User: A phenylalanine near the target's C-terminus stands out, with the starting binder gathered around its ring. The target is the GTP-dependent dephospho-CoA kinase of Hyperthermus butylicus, and the binder is a 64-residue minibinder.

Target sequence: MYHLFHSRLCLPQGLRSLLAQRMPAAKLLPNDSAVAAYARHRRVVAVGDRVSETLIRHGVKPWVMVFDCVEARRDKTCPSIPEGYAILRTRNERSTVEPGAVEVIRKALRQGHTVVRVDGEEDLLALPALLYGDVGSVVLYGLPGKGVVAAAVNREAKLLAMRVLEFFEPC

Starting binder: MKKYFFKALDKLLKKEHDDPEIKKVIKKVKKMKKQGKSDDEIQKALKKLSPKQKISLFSHLAKI

Predicted starting complex, target first:
């Protein structure tokens, strides 16, 4: 794991199509009710504005939320941050995994009840969330037009995240 | 970084597989290695795999 984040990692051309697929052995949750029901009894790391908003609106408080509602609000609804949550901020440029962002993700995972506000793009940060997340946690991320993917954190998921990140290029 | 990826790939090449998708990928990689292709050249070819082949490759690598 230490070998991965000595420098910024760039998503190689052609690999985004792999990441647009549901991870092997992950569940696809087709609607908000399914997402909330699945999340209600689990330690959740939510990656993305929409999945985070869905959970909060249904009274589910994730262990960690990672989203990019930065500066002026986008045309989409930003998630409400529950009272008592810590707020951490980091940069993560589009199509990258930044070492600084990874360290912020690790801190959020250790302390819990934490929002990571991302300046840039947060979707690739699901990979470090899988890699460093506690076994038994679940990472939820959106798959546009298809629903929400629930990827359980286990040994196989961590190895998969590592193999994918090893294929990224320093930049 | 690429060193660890290709170390895992080399282990994958030595295993028996039933899945036809991974067999196709392994055959392609073995041919390139026999031709003396570098890890960079092999990586470039792996980027061009179909989505189905990429899923199969990374799924199998996750078990190594």
């Amino acid at each position: 794991m230490y070998h991965l984040f000595h420098s910024r990692l760039c998503l190689p051309q052609g690999l985004r199509s792999l990441l647009a697929q549901r991870m092997p052995a992950a569940k696809l949750l087709p609607n908000d009710s399914a997402v909330a029901a699945y999340a209600r009894h689990r330690r959740v790391v939510a990656v993305g504005d929409r999945v985070s908003e869905t959970l909060i609106r249904h009274g589910v408080k994730p262990w960690v939320m990672v989203f990019d509602c930065v500066e002026a609000r986008r045309d989409k609804t930003c998630p409400s941050i529950p009272e008592g949550y810590a707020i951490l901020r980091t940069r993560n440029e589009r199509s990258t995994v930044e070492p600084g962002a990874v360290e912020v993700i690790r801190k959020a995972l250790r302390q819990g009840h934490t929002v990571v506000r991302v300046d840039g793009e947060e979707d690739l940060l699901a990979l470090p969330a899988l890699l460093y997340g506690d076994v038994g946690s679940v990472v939820l991320y959106g798959l546009p037009g298809k629903g929400v993917v629930a990827a359980a954190v286990n040994r196989e998921a961590k190895l998969l995240a590592m193999r994918v990140l090893e294929f990224f290029e320093p930049c | 970084m690429k060193k660890y990826f290709f170390k895992a790939l080399d282990k994958l090449l030595k295993k028996e597989h039933d899945d036809p998708e991974i067999k196709k990928v392994i055959k392609k990689v073995k041919k390139m290695k026999k031709q003396g292709k570098s890890d960079d050249e092999i990586q470039k070819a792996l980027k061009k795999l179909s989505p189905k082949q990429k899923i199969s490759l990374f799924s199998h690598l996750a078990k190594i």

How does the binder sit?

Reply: That ring is the target's F167. Binder helices 1, 3 and 4 surround it, and helix 4 also covers target L15, L18, R163 and V164. Every structure and binding effect here is a model's prediction, plausible but unmeasured. Each candidate applies edits to the running best, initially the starting binder, and is compared with it.

User: What does K47H+S59P+L61M do?

Reply: It ranks far lower, and the model cannot place it reliably. Binder K47 originally forms a salt bridge with target E169, S59 touches target P24, and L61 lies against target R163. Histidine is shorter than lysine and mostly uncharged, and proline may disrupt helix 4, but the three effects cannot be separated.

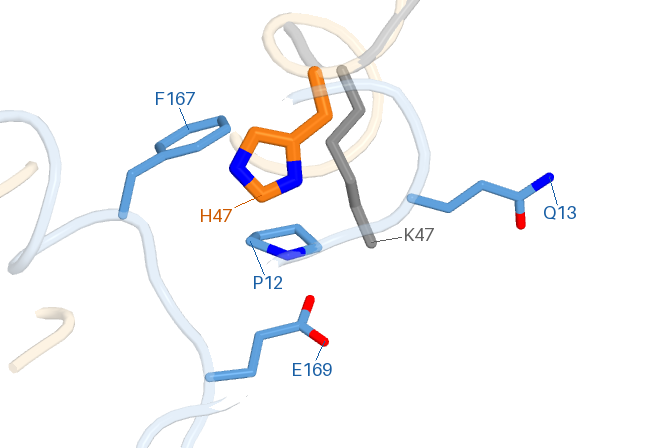
K47H is overlaid on the earlier pose near target P12, F167 and E169, with the old side chain gray, the new one orange and target residues blue. Here and below, any dashes link polar atoms that lie close in one sampled model; the discussion ignores those that don't recur across predictions.

User: And M1F+Y4L+L61G?

Reply: Predicted binding is much weaker, with no trustworthy pose. At the binder's N-terminus, M1 originally meets target L4, L9 and E166, while Y4 meets target H3. Glycine at 61 removes the side chain next to target R163 and may loosen the helix, though any of the edits could be responsible.

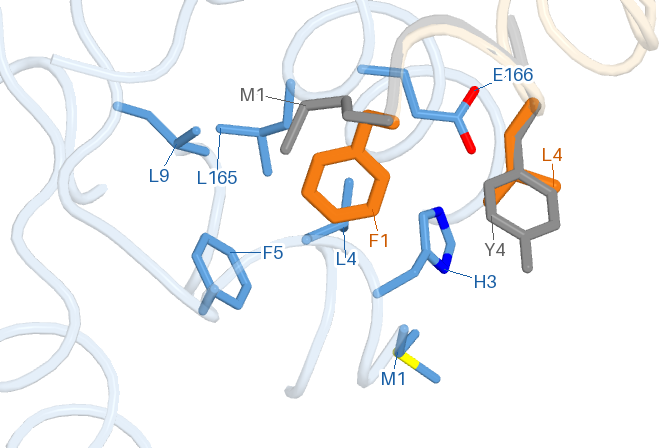
M1F and Y4L are overlaid on the earlier pose near target H3, L4, L9 and E166.

User: How about L46M+F58V+A62L?

Reply: This candidate comes out behind in the prediction, its placement uncertain. Binder F58 spans target L15, L18, R163, V164 and F167, a largely hydrophobic patch that valine probably cannot fill. The other edits alter the side chains facing target F167, from position 46, and L159 and L160, from 62, so the cause stays open.

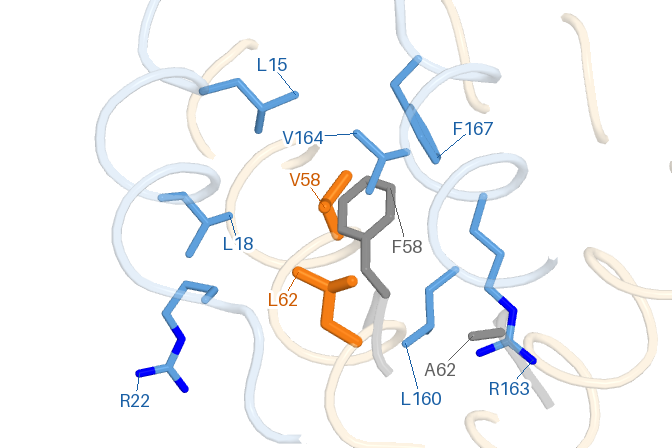
F58V and A62L are shown with target L15, L18, L160, R163, V164 and F167.

User: What happens with M1K+F58D+I64M?

Reply: By the model, it is far less likely to bind, and no dependable pose emerges. Aspartate at 58 would put a charge among hydrophobic side chains, a likely penalty. That edit is not isolated, however: binder M1 also gives way to a charged residue, and I64, which only grazes target R163, changes too.

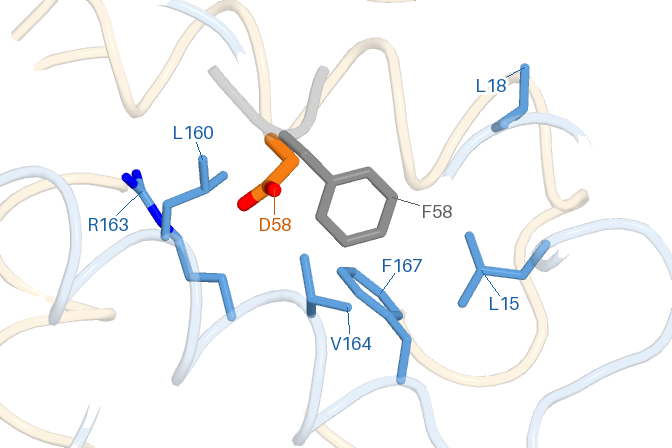
F58D is shown among target L15, L18, R163, V164 and F167.

User: What about P51S?

Reply: It ranks lower, and the pose becomes uncertain. Binder P51 has no consistent target contact in the starting design, so contacts do not explain this. Proline may help set the beginning of helix 4.

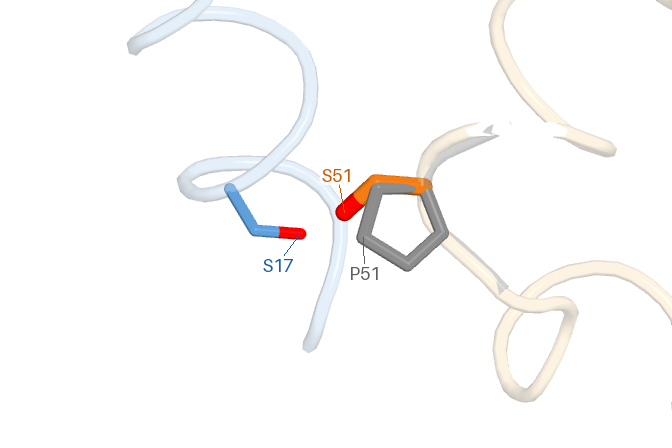
P51S is overlaid on the earlier pose near target S17.

User: And Q43N+F58T+A62L?

Reply: It falls far behind in the prediction, without a credible pose. Binder Q43 originally rests on target F167 and hydrogen-bonds to its backbone, which the shorter asparagine may not reach. Threonine is small and polar for the patch F58 covers, and leucine adds bulk at 62. The blame cannot be divided.

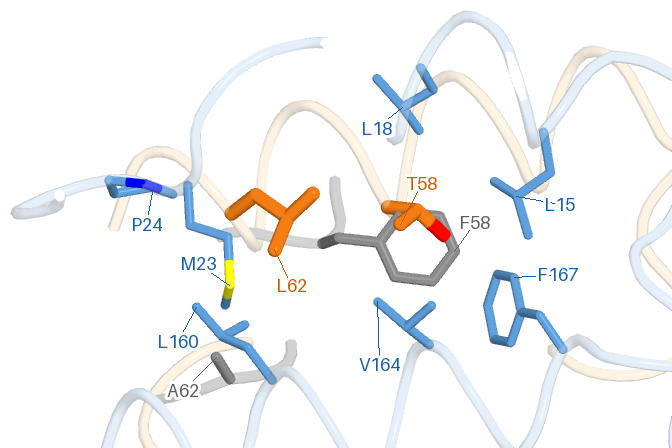
F58T and A62L are shown with target L15, L18, P24, L160, V164 and F167.

User: How does K54M fare?

Reply: Predicted binding is much stronger, and this becomes the running best. In helix 4, lysine hydrogen-bonds to the backbone of target G14 and touches L18. Methionine instead nestles against target G14, L15 and F167, so an uncharged, flexible chain appears to suit this hydrophobic spot. The binder's N-terminus also shifts: M1 leaves target L4, L9 and E166, while Y4 gains target L159, M162 and a backbone hydrogen bond to E166.

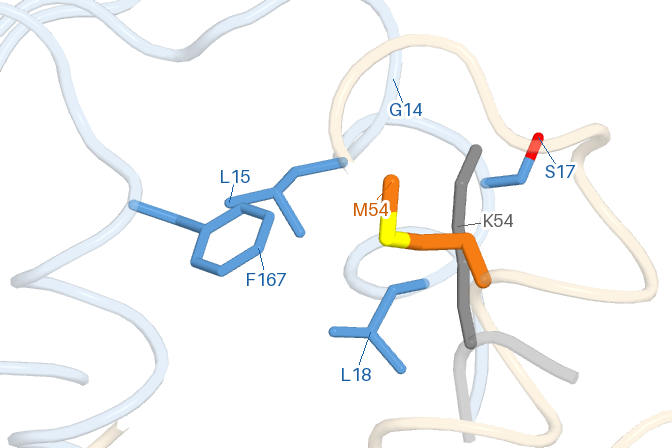
K54M is shown with target G14, L15, L18 and F167.

User: With that carried forward, what does F58M do?

Reply: The candidate ranks far lower, and the model loses confidence in the pose. This edit isolates binder position 58. Methionine is hydrophobic too, so the patch between target L15, L18, V164 and F167 seems to need the ring's breadth and rigidity. That fits the earlier candidates with valine, aspartate and threonine there.

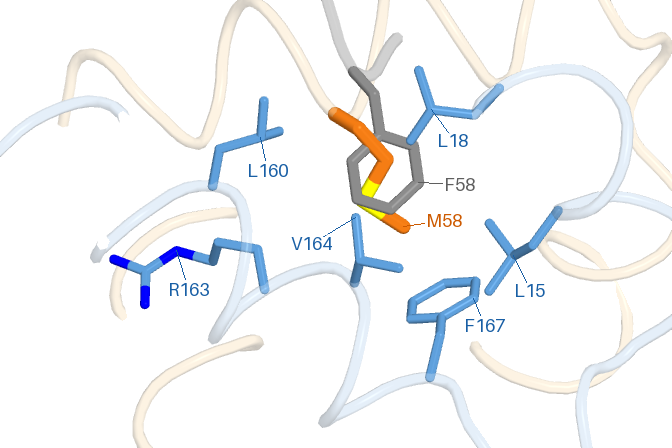
F58M is shown among target L15, L18, R163, V164 and F167.

User: And L46W?

Reply: The model finds it much less likely to bind and gives no reliable placement. Leucine in binder helix 3 sits against target F167, and tryptophan is probably too large for that space.

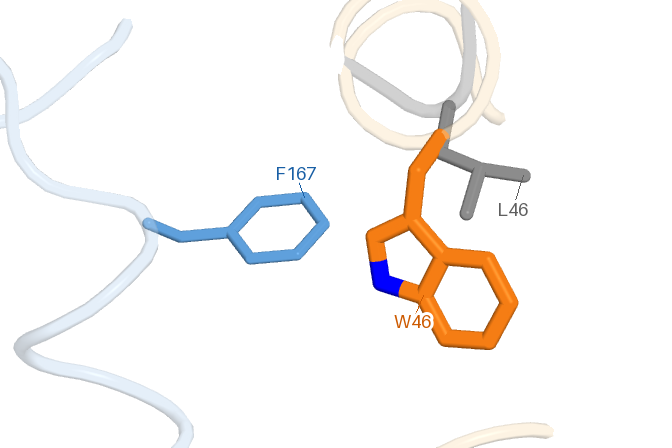
L46W is overlaid on the earlier pose beside target F167.

User: What about K2Y+Q43M+S59N?

Reply: It comes out ahead in the prediction and becomes the running best. Binder Q43, by now hydrogen-bonded to the backbone of target E166, gives way to a methionine that loses the bond but stays against F167. Y2 only brushes target E166, less closely than lysine, and position 59 grazes target P24 either way. A more hydrophobic neighbor for F167 may help, but no edit can be credited alone.

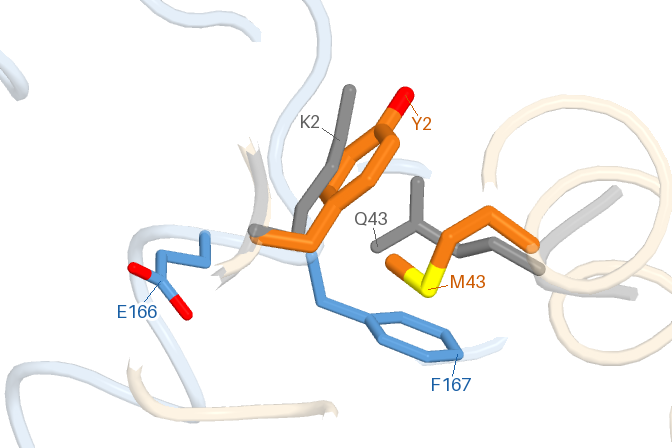
Q43M and K2Y are shown beside target E166 and F167.

User: From there, how does Y2K+M43F+P51A do?

Reply: Predicted binding is much weaker. Binder F43 touches target E166 as well as F167, and position 2 still only skims E166. Alanine at 51 mostly loses the contact that proline now makes with target S17. Binder K3 and Y4 also lose their backbone hydrogen bonds to target E166. The bulkier ring may displace helix 1, or the missing proline may matter.

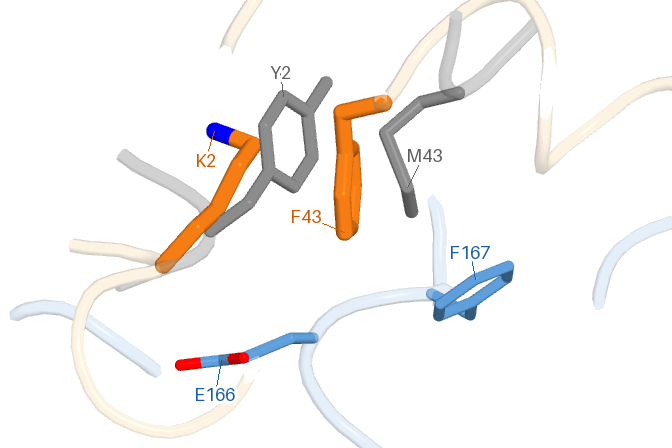
M43F and Y2K are shown beside target E166 and F167.

User: And K3H+Y4F+F5K?

Reply: This one ranks far lower, with an unreliable pose. In the running best, all three binder positions make backbone hydrogen bonds to target E166, while Y4 lies against target L159 and M162 and F5 against F167. Putting lysine beside that ring could be costly, though the other edits may contribute.

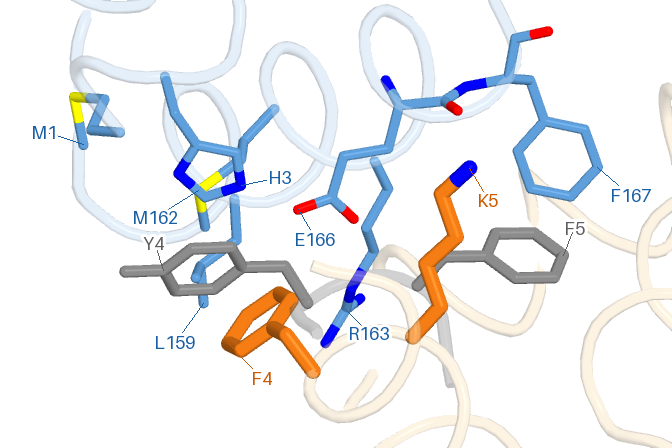
Y4F and F5K are shown with target L159, M162, E166 and F167.

User: What does Y2R+Y4E+M43K give?

Reply: It is less likely to bind, by the model. Binder E4 keeps its contacts with target L159 and M162 and adds a salt bridge to R163, while K43 stays against F167 and hydrogen-bonds to the backbone of E166. However, binder R2 has no lasting contact, K3 loses its bond to target E166, and K47 loses one to the F167 backbone. The new polar contacts apparently do not make up for those losses and for placing charges on hydrophobic surface.

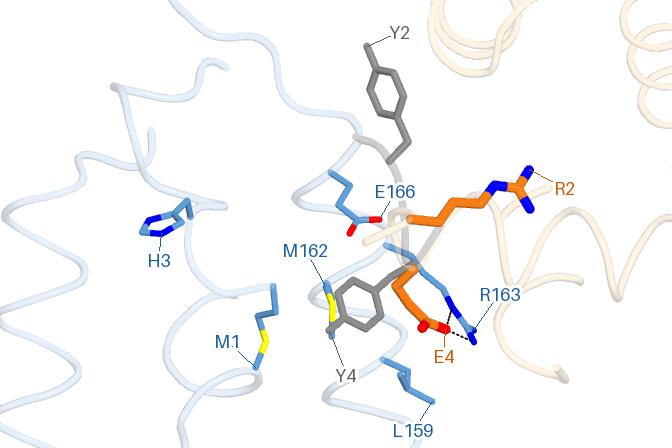
Y4E and Y2R are shown with target L159, M162, R163 and E166.

User: How about A8W?

Reply: The prediction puts it far behind. Alanine in helix 1 touches target R163, and tryptophan reaches L160 as well. Yet binder I55 loses target L18 and Q21, K3 loses its bond to E166, and K11 comes near the like charge of R163. Although binder K47 gains a bond to the target F168 backbone, the large ring seems to lever the binder out of position.

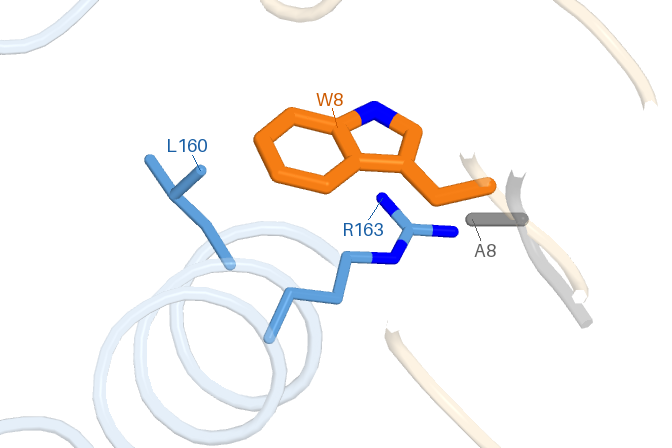
A8W is shown beside target L160 and R163.

User: And F5I?

Reply: It ranks about the same, so the running best stays. Isoleucine keeps the contact with target F167 and the backbone bond to E166, while its side chain shifts from E166 toward R163. Binder F58 loses touch with target L15. Position 5 apparently accepts a hydrophobic side chain without a ring.

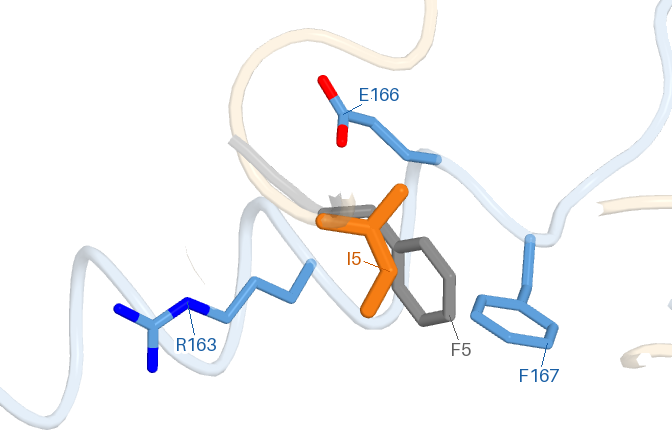
F5I is shown with target R163, E166 and F167.

User: What does I55V do?

Reply: Predicted binding is essentially unchanged, and the edit is not carried forward. Valine meets target S17, L18 and Q21 just as isoleucine does, suggesting that the extra carbon adds little.

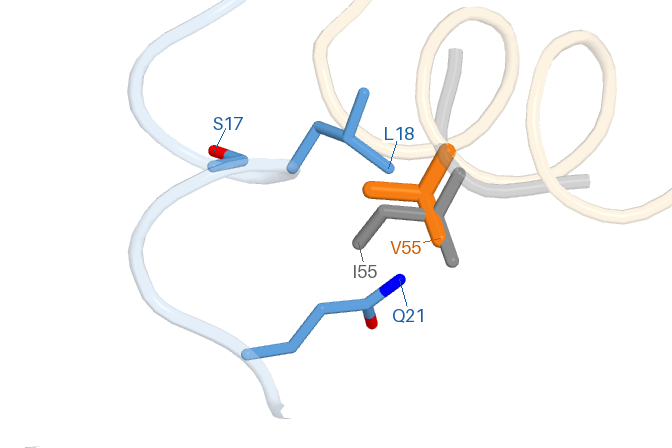
I55V is shown with target S17, L18 and Q21.

User: Which design is best overall?

Reply: The one carrying K2Y+Q43M+K54M+S59N, which ranks far higher than the start and has a confidently predicted interface.

Final binder: MYKYFFKALDKLLKKEHDDPEIKKVIKKVKKMKKQGKSDDEIMKALKKLSPKQMISLFNHLAKI

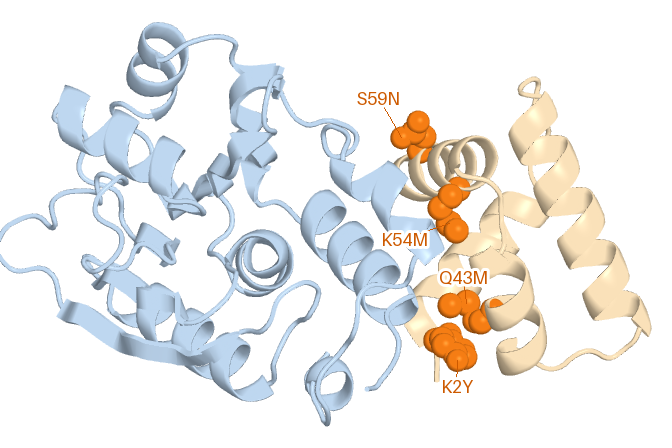
The whole final complex is shown with the target pale blue, the binder pale orange and the side chains that differ from the start as orange spheres.

User: What does this target want from a binder?

Reply: The predictions favor hydrophobic cover over target F167 and the neighboring L15, L18 and V164. The clearest preferences in the binder are phenylalanine at 58, methionine at 54, leucine at 46 and a small residue at 8. Methionine at 43 fits this picture, though it is never changed alone. Position 5 accepts phenylalanine or isoleucine, and 55 accepts isoleucine or valine.

Around that core, the favored design keeps proline at 51, backbone hydrogen bonds from binder residues 3 to 5 to target E166, Y4 against target L159 and M162, and the salt bridge from K47 to target E169. The predictions argue against replacing the ring at 58, putting tryptophan at 8 or 46, and probably against adding charge on the hydrophobic patch. An extra contact seems to be worth little when it unsettles the rest of the interface.